# Design review of a nanobody against Axin interactor, dorsalization-associated protein

The starting design was a 126-residue nanobody (VHH) that could not be placed with confidence on its target, Axin interactor, dorsalization-associated protein. All structures, and every verdict on whether a mutation raised, lowered or preserved binding, were computed rather than measured.

Starting design: QVQLVESGGGLVQAGGSLRLSCAVSGRTFSVRVVGWFRQAPGKEREFVATIGWGIYYPLYADSVKGRFTISRDTAKNMVFLQMNSLKIEDTALYYCAVTLDSGFFNPEDEEFYDYWGQGTQVTVSS

Target sequence: MTLLTIRIEKIGLKDAGQCIDPYITVSVKDLNGIDLTPVQDTPVASRKEDTYVHFNVDIEIQKHVEKLTKGAAIFFEFKHYKPKKRFTSTKWFAFMEMDEIKPGANCNRTVQETH

Structure prediction before any mutation:
Amino acid sequence: MTLLTIRIEKIGLKDAGQCIDPYITVSVKDLNGIDLTPVQDTPVASRKEDTYVHFNVDIEIQKHVEKLTKGAAIFFEFKHYKPKKRFTSTKWFAFMEMDEIKPGANCNRTVQETH
Amino acid sequence: QVQLVESGGGLVQAGGSLRLSCAVSGRTFSVRVVGWFRQAPGKEREFVATIGWGIYYPLYADSVKGRFTISRDTAKNMVFLQMNSLKIEDTALYYCAVTLDSGFFNPEDEEFYDYWGQGTQVTVSS
Repeated sequence: MTLLTIRIEKIGLKDAGQCIDPYITVSVKDLNGIDLTPVQDTPVASRKEDTYVHFNVDIEIQKHVEKLTKGAAIFFEFKHYKPKKRFTSTKWFAFMEMDEIKPGANCNRTVQETH
Repeated sequence: QVQLVESGGGLVQAGGSLRLSCAVSGRTFSVRVVGWFRQAPGKEREFVATIGWGIYYPLYADSVKGRFTISRDTAKNMVFLQMNSLKIEDTALYYCAVTLDSGFFNPEDEEFYDYWGQGTQVTVSS
């Protein structure tokens, strides 16, 4: 039985230093977008640069990979506070389909730079 | 490898509705995300909506949220954009686009989309 741990080091994006209270929501969803595991938020990032937000956190998926339904995927949503709208909104996302992950492998993902 | 053809554009009065379609052909099993973009005359192309191909996960631009609905039918290799409560500022050439890559990307950034359709014109009159 395999538990997947994902390391989120940093996210590169244009105007990263302007993001307010940035964090990442990690979820595992089935084909209908229904959560298969508890949704997990990173802490608000403590370090920002002009083009990077640094997280340096590990997220352990709360279900064995072998028990996920067919077609499940891991979603990553970069969120930040929009003061004029007074709510938190998604700026970026990614997903990774579970059938792309080799059994028994540790999976580490570095977030790609933006422009 | 993947071809996209939009249809369903036309002239519609403000407050009206229109449904756009995008036919996806070729190596469709490789498609990860489908999005809609639009470009008004003299403006840069802008993000409208995106949805996961295999997973129902829609995202919308703030300007269309609540008025537009993206959907797809993977059995028919079709993507749809239902546009309600249309405004004059929705006038644009509408493109569908796909990405084959499931890595991190900004859904609002057209650079992350690999294949594009030719566009279909939507004109909203007062």

Residues are numbered sequentially along each chain, without an antibody numbering scheme. Every mutation was made in the binder, and each candidate was compared with its template, the best design up to that point.

## Y56->L

Y56, in CDR2, had no assignable contacts in the starting design. The predicted binding call for Y56->L was essentially no change. The candidate's placement was also uncertain, leaving nothing structural to interpret, and the starting design remained the template.

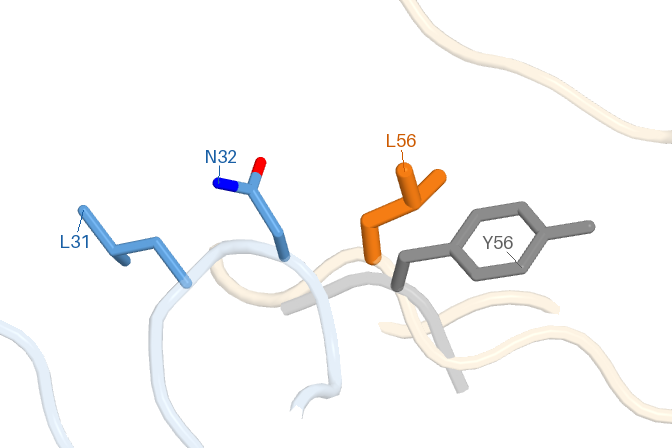
Y56->L is shown with target L31 and N32, with the old side chain in gray, the new one in orange and target residues in blue. Throughout, dashed lines are the polar contacts of just the one model drawn; the text follows the consensus of the predictions, so the two can differ.

## G54->R

G54, also in CDR2, likewise had no reliable partner. Set against the template, the G54->R variant was predicted to be a far stronger binder. The nanobody now took a defined position, with R54 forming a salt bridge to target E97. That charge pair plausibly supplied an anchor that glycine could not. The candidate became the template.

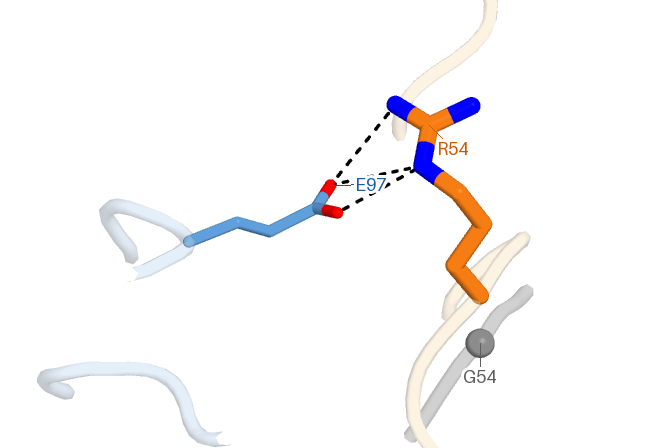
G54->R is shown with target E97.

## F112->L

F112, in CDR3, only grazed target W92. F112->L tended to leave modelled binding alone and was not kept. L112 had no lasting contact, while binder V33 gained packing on target F93 and binder Y57 on target E77. The ring probably contributed little in this template.

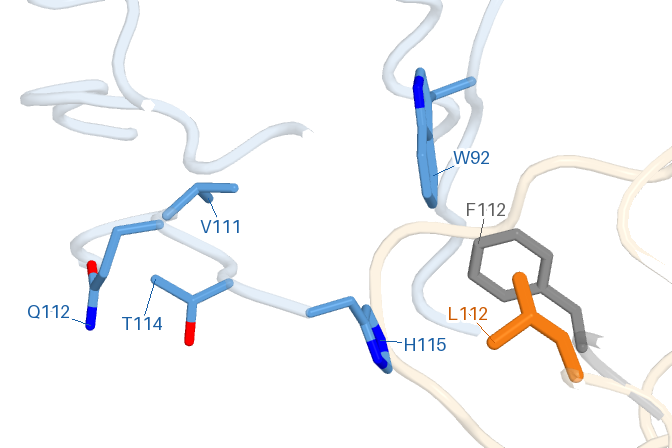
F112->L is shown with target W92, V111, Q112, T114 and H115.

## R32->S and F104->D

R32, in CDR1, formed salt bridges with target E97 and E100. F104, in CDR3, nestled among target I11, I24, F76, F78, W92, F93, A94 and V111. With both mutations, the candidate was predicted to bind far more loosely and was dropped. It no longer had a dependable placement. Removing charge pairs and putting a carboxylate into a hydrophobic pocket could each have been costly, but their effects were not separated.

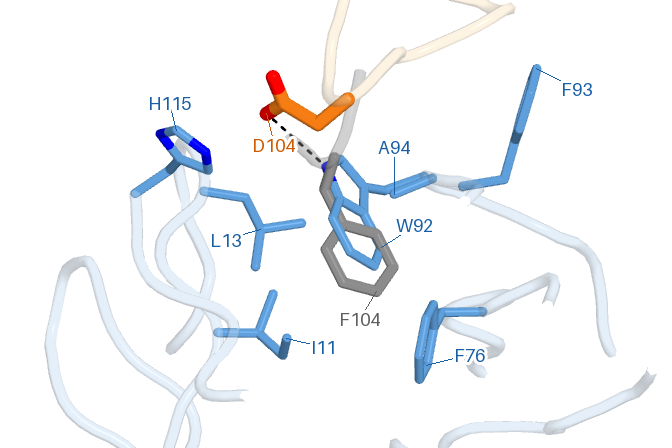
F104->D is shown with target I11, L13, F76, W92, F93, A94 and H115.

## F105->E

F105, in CDR3, lay against target F93 and shared a backbone hydrogen bond with it. The computed call for F105->E was a large loss, so the template stood. The candidate could not be positioned reliably, perhaps because a negative charge was poorly accommodated against this aromatic surface.

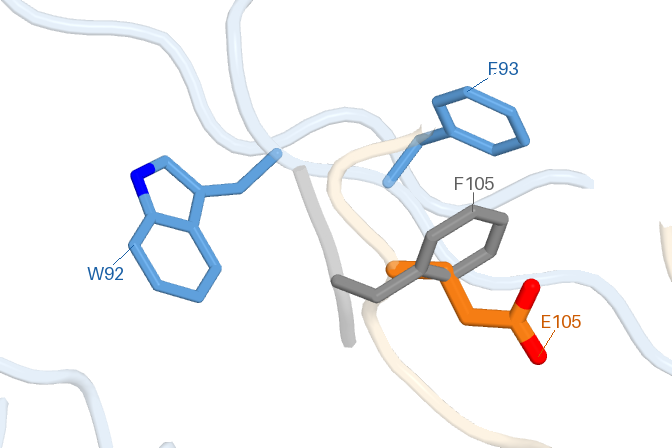
F105->E, laid onto the earlier design's pose, is shown with target W92 and F93.

## G52->P

G52, in CDR2, made no consistent contact with the target. The G52->P variant was a stronger predicted binder than the template and replaced it. P52 rested on target F75 and F95. Binder I55 gained contact with target E97, binder Y57 traded target F93 for E77, and binder S102 added a hydrogen bond to the backbone of target F95. Proline probably offered the aromatic rings a small nonpolar surface, and may also have stiffened the loop.

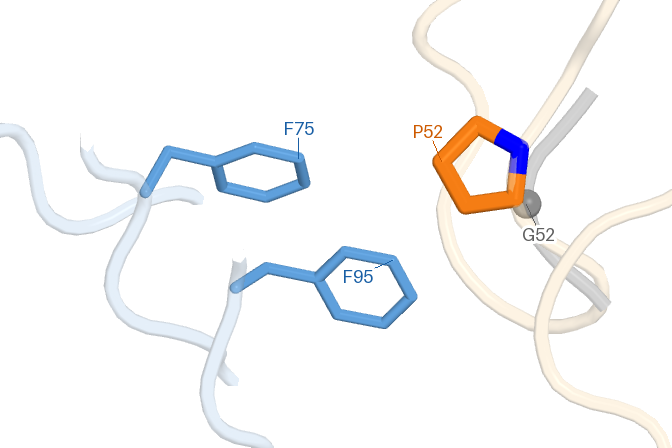
G52->P is shown with target F75 and F95.

## F105->L

Binder F105 still met target F93 through packing and a backbone hydrogen bond. F105->L left expected binding about where it was and was not adopted. Leucine preserved both interactions, suggesting that a ring was unnecessary here. Elsewhere, binder Y56 gained a backbone hydrogen bond with target G33, and binder F112 lost its packing on target W92.

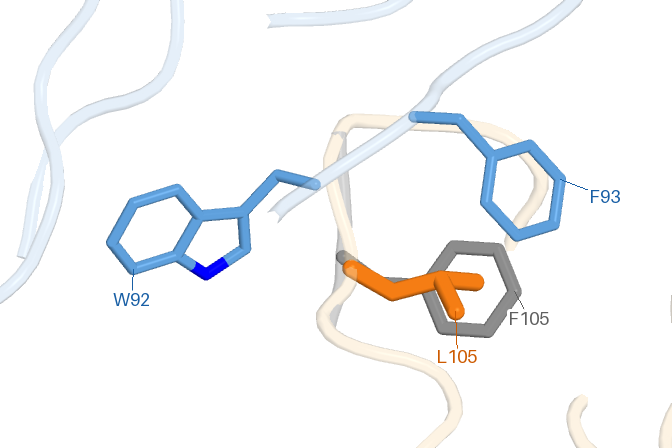
F105->L is shown with target W92 and F93.

## S102->I

S102, in CDR3, touched target F95 and hydrogen-bonded to its backbone. With S102->I, the candidate was predicted to bind much like the template, which was retained. I102 only brushed target F95 and the hydrogen bonds were gone, so they were apparently dispensable.

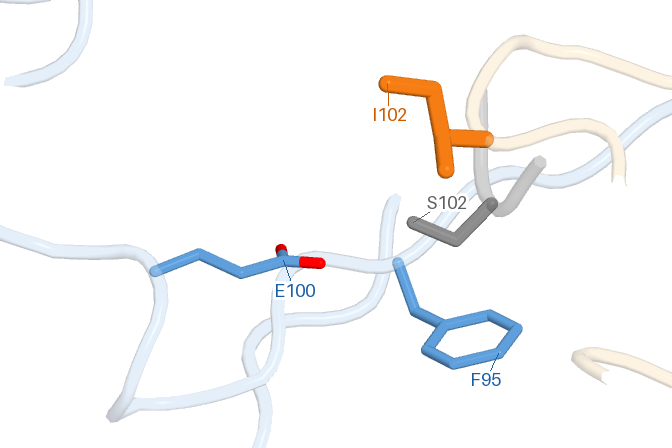
S102->I is shown with target F95 and E100.

## R54->W

Binder R54 held its salt bridge with target E97. The predicted call for R54->W was a loss, and arginine stayed. W54 made only glancing contact with target L31 and E97, and the nanobody shifted. Binder I55 moved from target F95 and E97 to L31, and binder Y56 came off target N32. New contacts from binder S102 to target E100 and from binder F104 to target M96 seemingly could not make up for the missing charge pair.

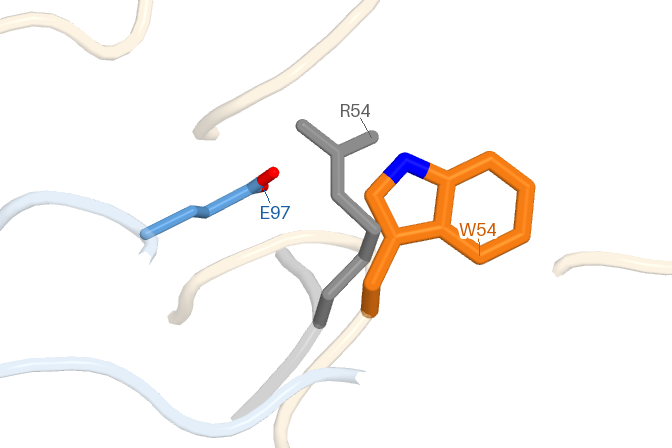
R54->W is shown with target E97.

## P107->W

P107, in CDR3, leaned on target F93. The P107->W variant was computed to be roughly equivalent to the template and was set aside. W107 kept that packing and hydrogen-bonded to the backbones of target K91 and F93. However, binder F104 lost packing on target V111, as did binder F105 on target F93, so gains and losses may have cancelled.

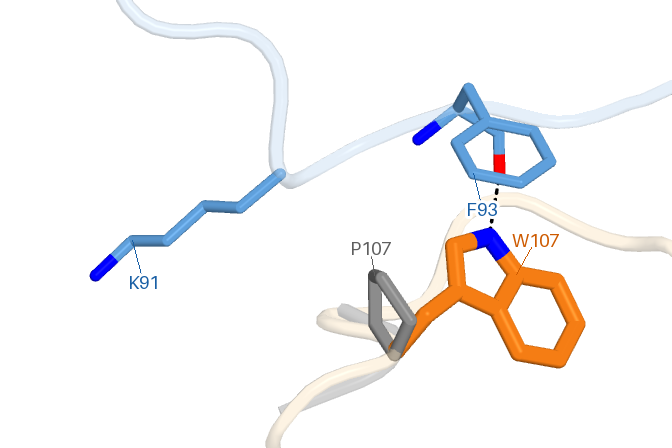
P107->W is shown with target K91 and F93.

## F104->W

Binder F104 occupied the pocket lined by target I11, F76, W92, F93, A94 and V111. F104->W improved modelled binding and was carried forward. W104 gave up target V111 but reached L13 and F78, so the larger ring probably filled the hydrophobic pocket better.

Other contacts rearranged too. Binder R32 gained a hydrogen bond to the backbone of target F95, while binder S102 lost one. Binder V33 met target F93, and binder I55 exchanged target F95 and E97 for L31.

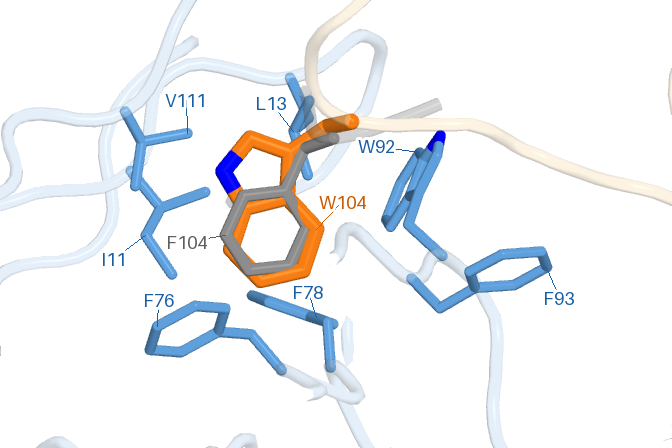
F104->W is shown with target I11, L13, F76, F78, W92, F93 and V111.

## I55->Y and E111->S

I55, in CDR2, sat against target L31, A73 and F75, while E111, in CDR3, skimmed target H115. With both mutations, the candidate was predicted to bind more tightly and became the template. Y55 kept isoleucine's partners, extended to target D30, G71, F95 and E97, and hydrogen-bonded to the G71 backbone. S111 had no stable contact, and binder V33 lost its packing on target F95. Tyrosine's broader reach was a plausible explanation, but neither mutation was tested alone.

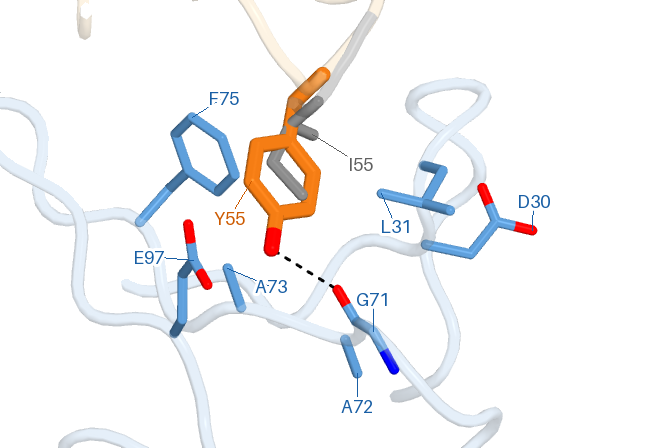
I55->Y is shown with target D30, L31, G71, A72, A73, F75 and E97.

## Y57->V

Y57, in CDR2, lay across target K29, F75 and E77, with a hydrogen bond to E77. The computed call for Y57->V was no appreciable change, and tyrosine stayed. V57 retained target K29 and F75 but lost E77, and binder P52 lost its contact with target F75. The link to target E77 therefore seemed to add little.

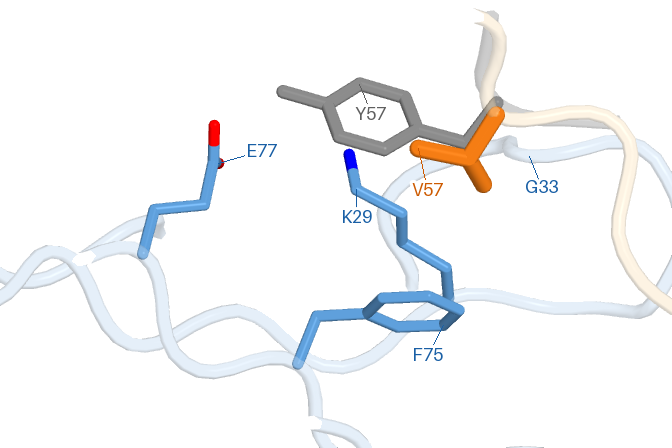
Y57->V is shown with target K29, G33, F75 and E77.

## F105->L beside W104

Binder F105, now next to W104, retained its packing and backbone hydrogen bond with target F93. Against this template, the F105->L variant was a comparable predicted binder and was not kept. Leucine again reproduced both interactions, which likely explained the tolerance.

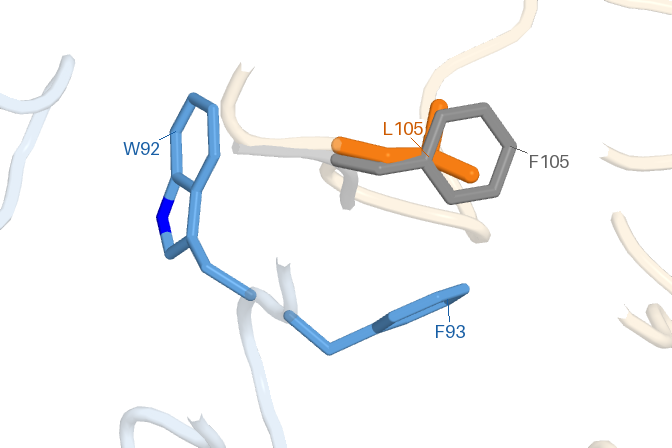
F105->L is shown with target W92 and F93.

## P107->Y and F112->S

Binder P107 rested on target F93, and binder F112 on target W92. Together, these mutations worsened predicted binding and were discarded. Y107 contacted target K91 and F93 and formed a backbone hydrogen bond with K91. S112 had no persistent partner, and binder P52 came away from target F75. Losing nonpolar bulk near target W92 may have mattered, since leucine had been tolerated at 112 and tryptophan at 107. Those results came from earlier templates, however, and the cause here was not isolated.

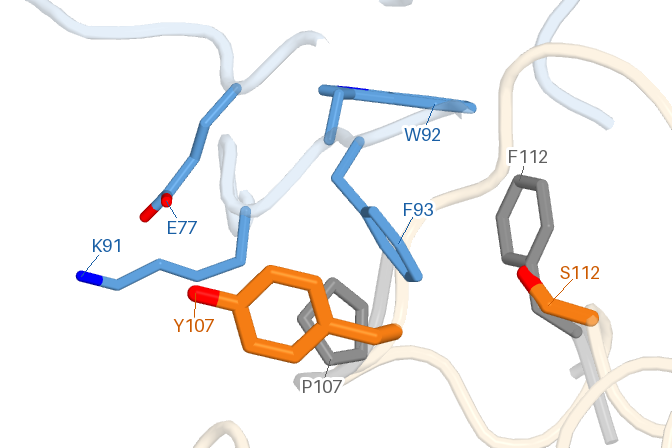
P107->Y and F112->S are shown with target E77, K91, W92 and F93.

## Y56->R

Binder Y56 shared a backbone hydrogen bond with target L31 and touched target N32. With Y56->R, the candidate was expected to bind about as well as the template, which stayed in place. R56 kept both interactions, suggesting that this position worked mainly through its backbone.

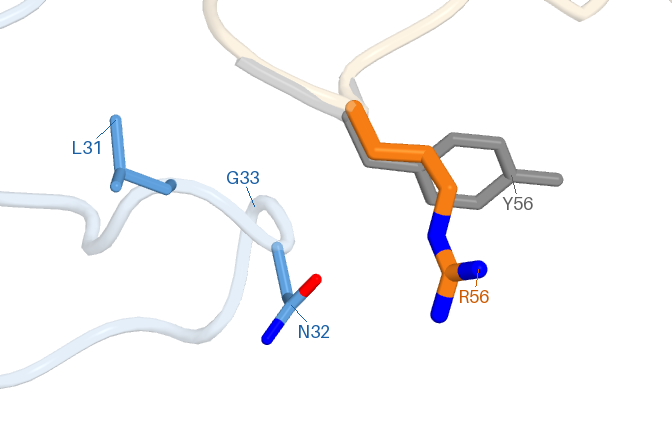
Y56->R is shown with target L31, N32 and G33.

## F105->H

Binder F105 lay on target F93, with their backbones hydrogen-bonded. The predicted call for F105->H was no real change, and phenylalanine stayed. H105 preserved both interactions. Taken with the leucine and glutamate results, this suggested that the site accepted varied, largely uncharged side chains but disfavored an acid.

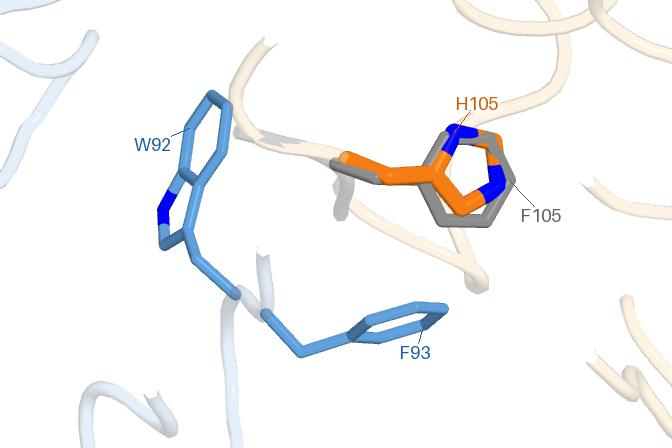
F105->H is shown with target W92 and F93.

## G52->P, G54->R, I55->Y, F104->W and E111->S together

The best design carried these five mutations. It was predicted to bind far better than the starting design, and its interface was modelled with confidence.

Final design: QVQLVESGGGLVQAGGSLRLSCAVSGRTFSVRVVGWFRQAPGKEREFVATIPWRYYYPLYADSVKGRFTISRDTAKNMVFLQMNSLKIEDTALYYCAVTLDSGWFNPEDESFYDYWGQGTQVTVSS

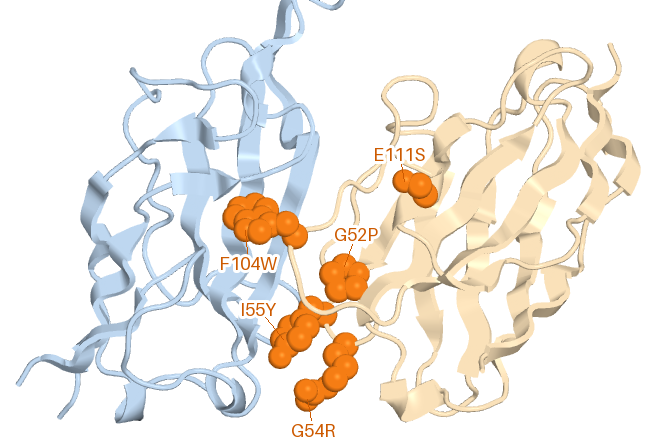
The whole final complex is shown with the target in pale blue, the binder in pale orange and the side chains that differ from the start as orange spheres.

## What the predictions favored

In CDR3, the predictions favored a large aromatic at binder position 104, with tryptophan ahead of phenylalanine in the pocket around target I11, L13, F76, F78 and W92. Beside it, phenylalanine, leucine or histidine at 105 maintained the backbone pairing with target F93.

In CDR2, they favored proline at 52 against target F75 and F95, and positively charged arginine at 54 opposite target E97. Tyrosine at 55, reaching target G71, was favored in combination with serine at 111. Further salt bridges joined binder R32 to target E100, binder D62 to target K85 and binder E108 to target K82, though none was probed alone.

The single substitutions tried at binder positions 56, 57, 102, 107 and 112 made little predicted difference. The changes to avoid, according to the predictions, were glutamate at 105, tryptophan in place of R54, R32->S with F104->D, and P107->Y with F112->S.